Designing a minibinder for a bacterial TfoX N-terminal domain-containing protein

Target sequence: MFGGVGLYRGDLFFAIVARDVLYLKVDDETRGSFERIGSRPFRPYPDRPGSMQYYDVPLAVLEDADDLLRRARGAVAAAQRGGEKKSTRRRR

Starting binder sequence: QNEAKKIFKEVVKMFEKIFEKSKDKNSRLFRIMKKMIKKAEKIKDDEDLALLIQLLTVLIRFLISLNKKKQ

In silico complex, binder last:
């Protein structure tokens, strides 16, 4: 749809691949470590304001399999934290 | 277990086909792929292995995209 594919662990949407770029899910706990290396957030609609909480993975991280795996685990954890509320809201 | 190892072997075969067809066998992406395959071969945690397989599949997509642009 937006020219990319989503990666899932079970129901957890933790990564986007678009235009030959890998993006990993972040949240308030993990975003800083991506920002410090200059990663930027995914923009699903380049002609509109707004972005998603998925940050690009630079070549330097891809070259370090341990760092990449660690960051991918962090993305799954971030998706888990963000998704924990979807089944607990019931109203009359 | 067996499913993850089967998928891993298929991913390695896809990588080998792309590698054999490549004009530049010393590219940075090929080195990245080789390191990650060696790490995946030693992984005992099923969740880590599944995650590495997904990452390897992404890198294969990048390699295929690169080859199409050069053709």

Every structure and binding outcome here comes from computation, and nothing was measured in the laboratory.

Q: The binder's T57, in helix 3, has no lasting contact with the target. What does T57L do?

A: The mutant ranks better and becomes the best design so far. L57 makes no lasting contact either, so the interface does not explain the gain. Leucine favors a helix more than threonine does and may steady the binder's fold.

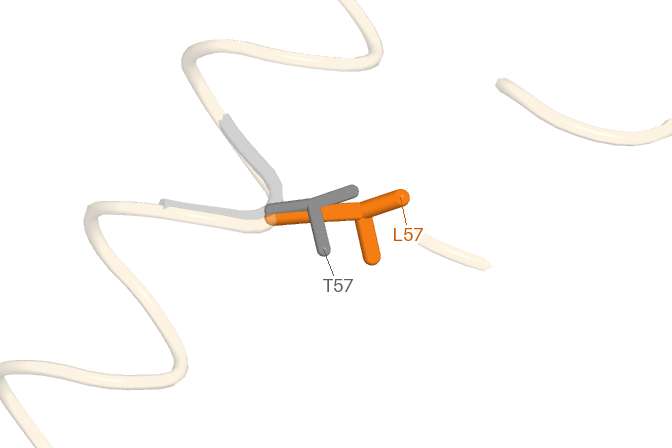
T57L, with the old side chain gray and the new one orange; target residues, blue in these close-ups, are too distant to appear. Only one of the repeated predictions is pictured each time, with dashes for its possible hydrogen bonds; the discussion ignores those that don't recur across predictions.

Q: In binder helix 2, K35 grazes the target's E63 and A65, while E41 makes no regular contact. In helix 3, L52 rests against target L69. How does K35R/E41R/L52M fare?

A: Predicted affinity increases, and all three replacements are carried forward. R35 hydrogen-bonds to the backbone of target E63, M52 keeps the contact with L69, and R41 stays off the interface. Binder K39 loses a contact with L69. Arginine's reach and methionine's flexibility may help, but neither can be credited alone.

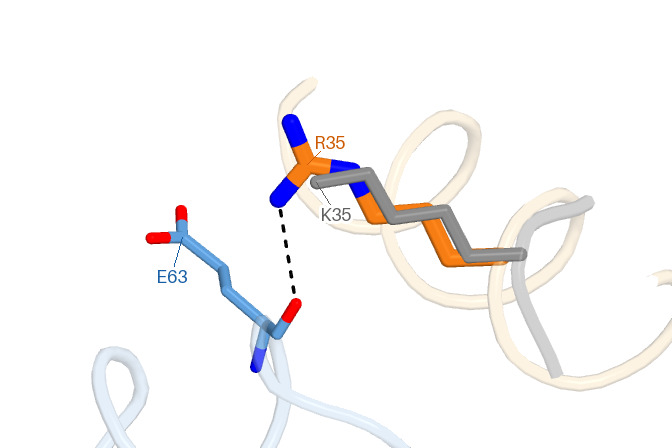
K35R beside target E63.

Q: Binder E47, in helix 3, lies against target R9, forming a salt bridge and a backbone hydrogen bond. K17 in helix 1 and N67 in helix 3 have no stable target partners. What follows from K17R/E47D/N67I?

A: The mutant ranks about the same and is not kept. The shorter D47 still touches R9 but loses both polar links, while R17 and I67 gain no partners. Those links appear dispensable.

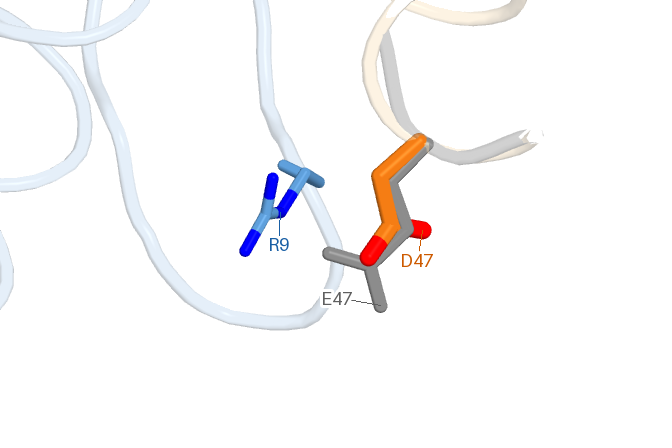
E47D beside target R9.

Q: Binder Q54, in helix 3, hydrogen-bonds to the backbone of target Y8 and leans on F14. R35 bonds to the target's E63 backbone, and E47 pairs with its R9. What is the effect of R35Y/E47Y/Q54R?

A: Predicted binding is far weaker, and the mutant is discarded. It cannot be placed reliably on the target, so its contacts are unknown. Removing an acid and adding an arginine near target R9 could cause repulsion, though either bulky tyrosine might also interfere.

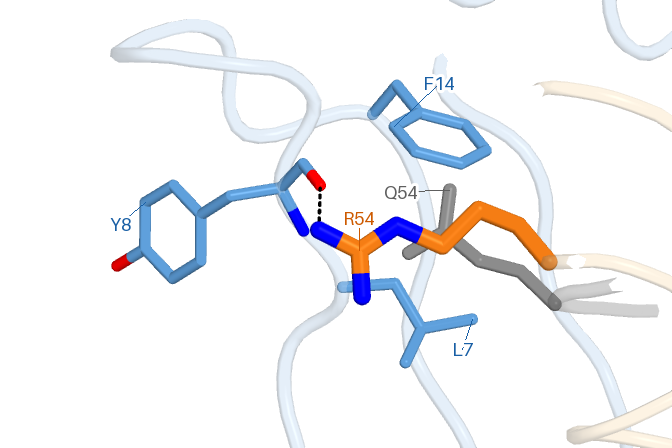
Q54R with target L7, Y8 and F14.

Q: Binder K39, in helix 2, touches target A65 and forms a salt bridge with D66. In helix 3, Q54 engages the target's Y8 backbone and F14, and L55 meets its L68. How does K39R/Q54V/L55M compare with the best design so far?

A: It underperforms by a wide margin in silico and is dropped. R39 preserves the lysine's contacts, and M55 touches target F14 as well as L68. V54 touches L7 but gives up F14 and the Y8 hydrogen bond, which a valine side chain cannot form. That loss is a plausible cause, though it is not tested alone.

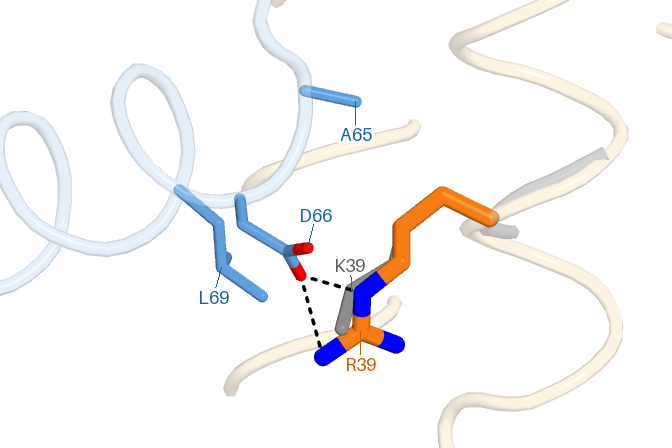
K39R with target A65, D66 and L69.

Q: In binder helix 3, L51 nestles among the target's F14, L69, A72, R73 and V76, and V58 touches its L7 and V17. In helix 2, R28 lies along target L59 and forms a salt bridge with E63. What happens with R28W/L51M/V58F?

A: This mutant is expected to be a much weaker binder and is set aside. M51 touches only target R9 and F14, W28 adds contact with L62 but loses the salt bridge, and F58 trades L7 for L22. Binder D45 and D48 gain salt bridges to R9, while R35 and E47 lose their backbone hydrogen bonds. The binder seems to shift, perhaps because position 51 no longer grips the target helix running through L69 to V76.

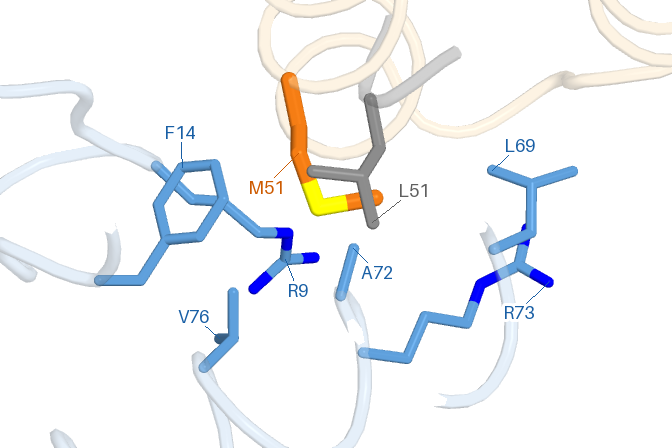
L51M with target R9, F14, L69, A72, R73 and V76.

Q: Binder I32, in helix 2, sits against target L62 and E63. E47 pairs with target R9, and L51 fills the pocket between the target's F14 and its L69 to V76 stretch. What does I32L/E47D/L51I do?

A: It ranks far worse and is not adopted. L32 adds contact with target A65, and this time D47 holds the R9 salt bridge. I51 touches R9, F14 and V76 but lets go of L69, A72 and R73. Since E47D was tolerated earlier, suspicion falls mainly on isoleucine, which branches nearer the backbone than leucine and may fit the pocket poorly.

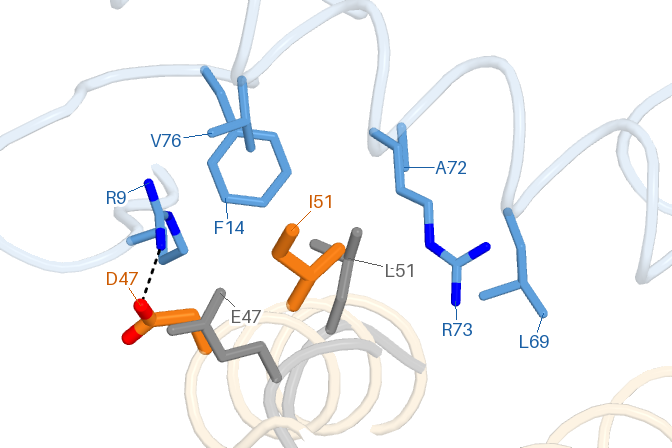
L51I and E47D with target R9, F14, L69, A72, R73 and V76.

Q: Binder R35 hydrogen-bonds to the target's E63 backbone, and K39 contacts its A65 and D66. What comes of R35K/K39R?

A: Predicted affinity is essentially unchanged, so the best design so far stays. K35 only brushes target E63 and A65, while R39 maintains the D66 salt bridge. Either basic residue seems acceptable at both positions, which suggests that the R35 hydrogen bond is not essential.

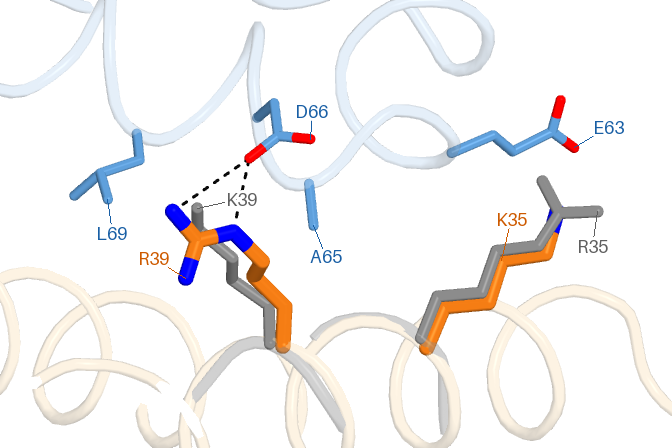
K39R and R35K with target E63, A65, D66 and L69.

Q: Binder L51 contacts the target's F14, L69, A72, R73 and V76. What is the result of L51V alone?

A: Predicted affinity decreases sharply, and leucine stays. V51 reaches only target R9 and F14. Elsewhere, binder E47 loses its backbone hydrogen bond and F62 loses target V21. This single replacement shows that position 51 matters in its own right. Valine is shorter, but methionine and isoleucine also lost much of the pocket, so leucine's particular shape probably counts.

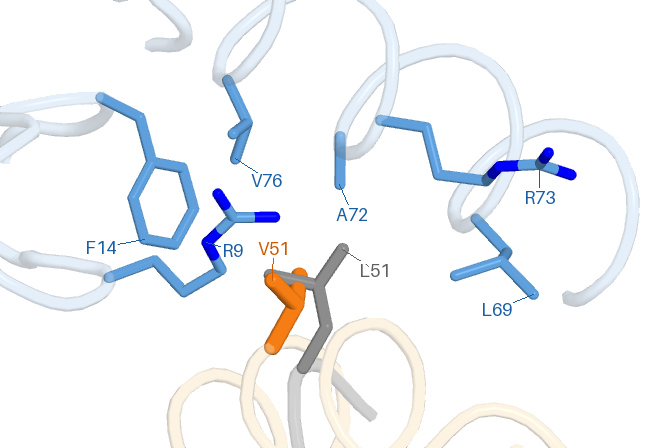
L51V with target R9, F14, L69, A72, R73 and V76.

Q: Binder M52 rests on target L69. How does M52F perform?

A: The mutant underperforms in silico and is rejected. F52 still touches L69, but binder L51 no longer does. R35 loses its hydrogen bond and K39 its close packing with target D66, although binder L55 and L59 pick up target A72 and L62, respectively. A rigid ring may crowd its neighbors where a flexible chain fits.

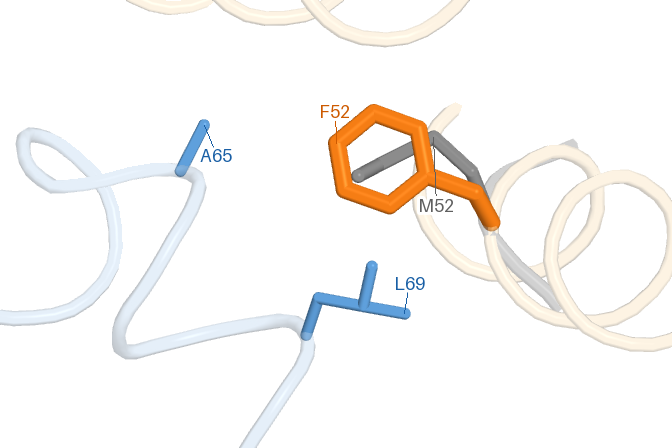
M52F with target A65 and L69.

Q: Binder F62, in helix 3, covers the target's V17, D20 and V21. R35 bonds to the target's E63 backbone, and E47 pairs with its R9. Where does R35K/E47L/F62L rank?

A: It comes out about level, and the best design so far is retained. K35 makes only glancing contact. L47 cannot form a salt bridge but still touches target R9 and keeps the backbone hydrogen bond, which needs no particular side chain. L62 of the binder meets only target D20, while binder L55 gains target L22, perhaps compensating. Neither the charge at 47 nor the ring at 62 seems indispensable.

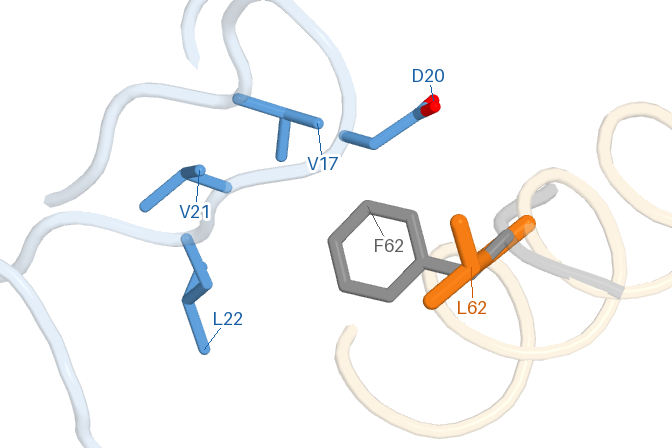
F62L with target V17, D20, V21 and L22.

Q: Binder E47 engages target R9, L51 occupies the pocket beside target F14, and F62 lies over target V17, D20 and V21. What about E47L/L51Y/F62W?

A: The mutant ranks much worse and is abandoned, with no trustworthy binding arrangement to inspect. E47L was tolerated before, which points toward the larger aromatics. Tyrosine may overfill a pocket suited to leucine, although tryptophan could contribute too.

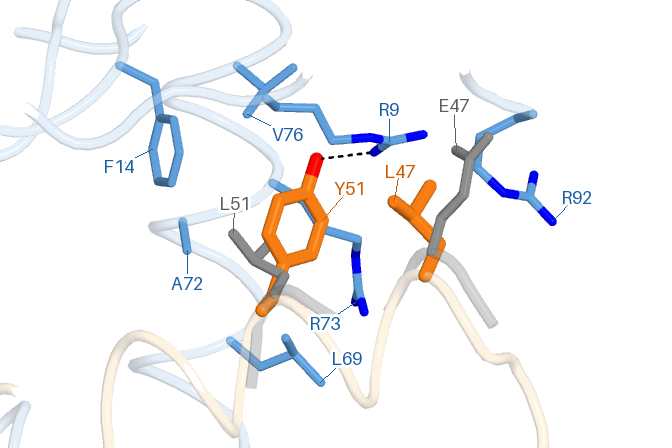
L51Y and E47L with target R9, F14, L69, A72, R73 and V76.

Q: Binder K39 touches target A65 and pairs with D66, while the binder's L59, in helix 3, has no consistent target contact. What does K39L/L59K bring?

A: Predicted binding is much weaker, and neither replacement is kept. How this mutant would sit on the target is uncertain. Leucine at 39 cannot form the salt bridge, and lysine at 59 puts a charge beside the binder's hydrophobic face. Either could be responsible.

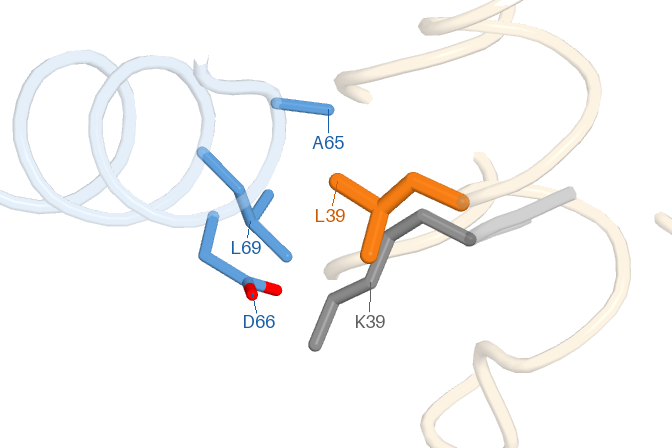
K39L with target A65, D66 and L69.

Q: Binder K5, in helix 1, lies away from the target. Does K5E change anything?

A: The ranking hardly moves, and K5 is retained. E5 also makes no contact, which probably explains why reversing the charge is tolerated. Binder E47 loses its backbone hydrogen bond to target R9 without evident cost.

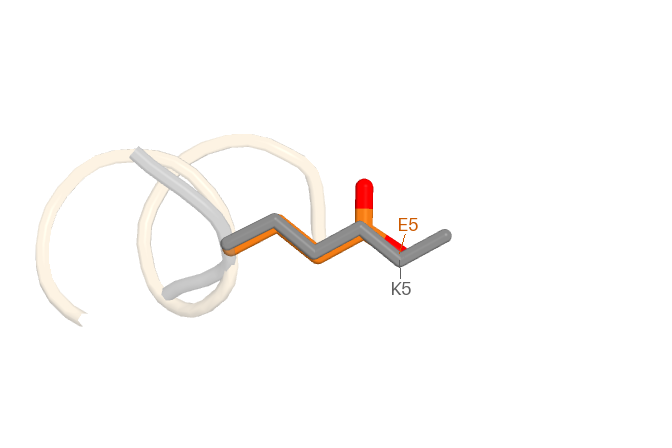
K5E, with no target residue near enough to be drawn.

Q: Along binder helix 3, L55 touches target L68, F62 covers target V17, D20 and V21, and S65 hydrogen-bonds to D20. How does L55V/F62Y/S65N fare?

A: It is expected to be a far weaker binder and is passed over. No dependable model of the complex emerges, so any explanation is tentative. Valine may fall short of L68, while the added hydroxyl at 62 and the larger side chain at 65 may crowd the area around D20.

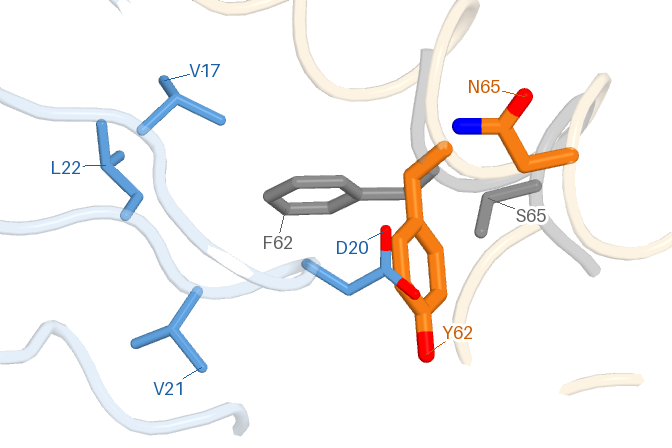
F62Y and S65N, laid onto the earlier design's pose, with target V17, D20, V21 and L22.

Q: Neither the binder's R31, in helix 2, nor its L59 has a persistent target contact. What is the effect of R31V/L59M?

A: The mutant outperforms the best design so far in silico and takes its place. Binder M59 reaches target L62, while V31 remains off the interface. Methionine's longer, flexible chain plausibly extends the hydrophobic contact, though V31 may share the credit.

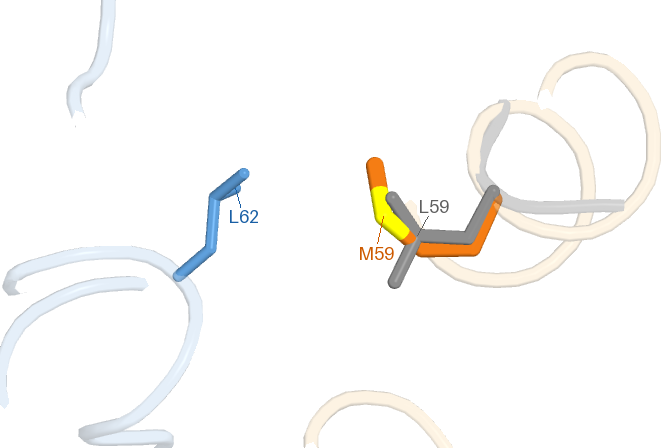
L59M beside target L62.

Q: Binder R28 lies against target L59 and forms a salt bridge with E63, V31 has no target partner, and S65 hydrogen-bonds to target D20. What happens with R28T/V31R/S65R?

A: Predicted binding is about as strong as before, and the replacements are not carried forward. T28 only skims target L59 and E63, but R31 takes over the E63 salt bridge. R65 forms a salt bridge with D20, while binder F62 loses target L22. The gains and losses appear to cancel.

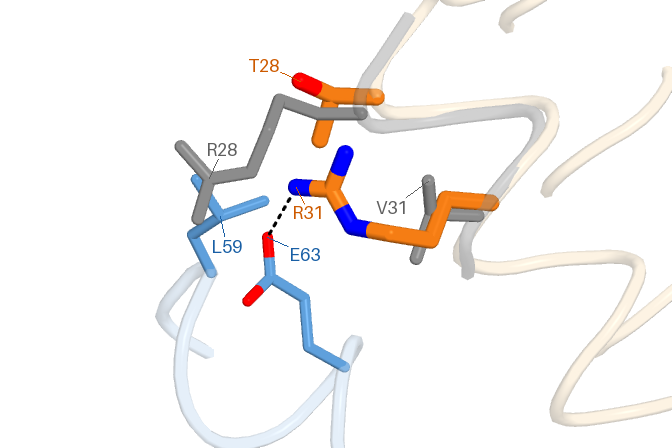
R28T and V31R with target L59 and E63.

The best design overall carries R31V/K35R/E41R/L52M/T57L/L59M. It ranks far better than the starting design, and its interface is predicted with confidence.

Final binder sequence: QNEAKKIFKEVVKMFEKIFEKSKDKNSRLFVIMKRMIKKARKIKDDEDLALMIQLLLVMIRFLISLNKKKQ

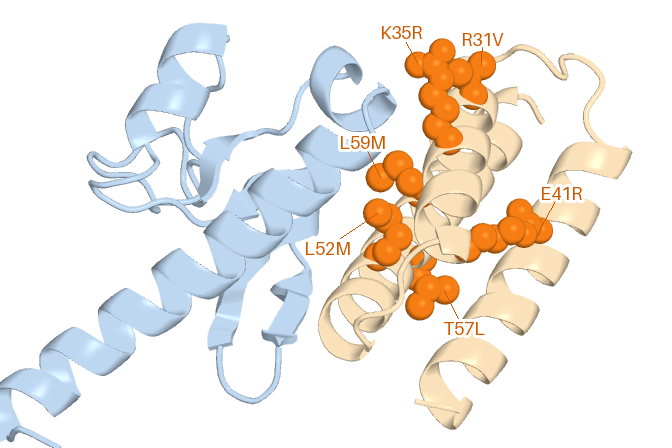
The final complex, with the target pale blue, the binder pale orange and the side chains that differ from the start as orange spheres.

The predictions favor a hydrophobic face on binder helices 2 and 3, bordered by polar partners. The clearest preference is leucine at binder position 51, against target F14, L69, A72 and R73. Every mutant that replaces it ranks far worse. Around it, the favored design sets M52 against target L69, M36 and L55 against L68, I32 and M59 against L62, and V58 and F62 on the patch around V17. Leucine at binder position 57 helps without directly engaging the target.

At the edges, the predictions favor keeping binder Q54 for the target's Y8 backbone, a basic residue at 39 for target D66, and an arginine at 28 or 31 for target E63, though these were only varied in combination. Binder S65 and K69 partner target D20, and D48 pairs with target R73. Binder positions 35 and 47 tolerate some variation, as does 62 with leucine. The changes to avoid are a differently shaped side chain at 51 and phenylalanine at 52, and, less certainly, larger aromatics at 62, valine at 55 and a charge at 59.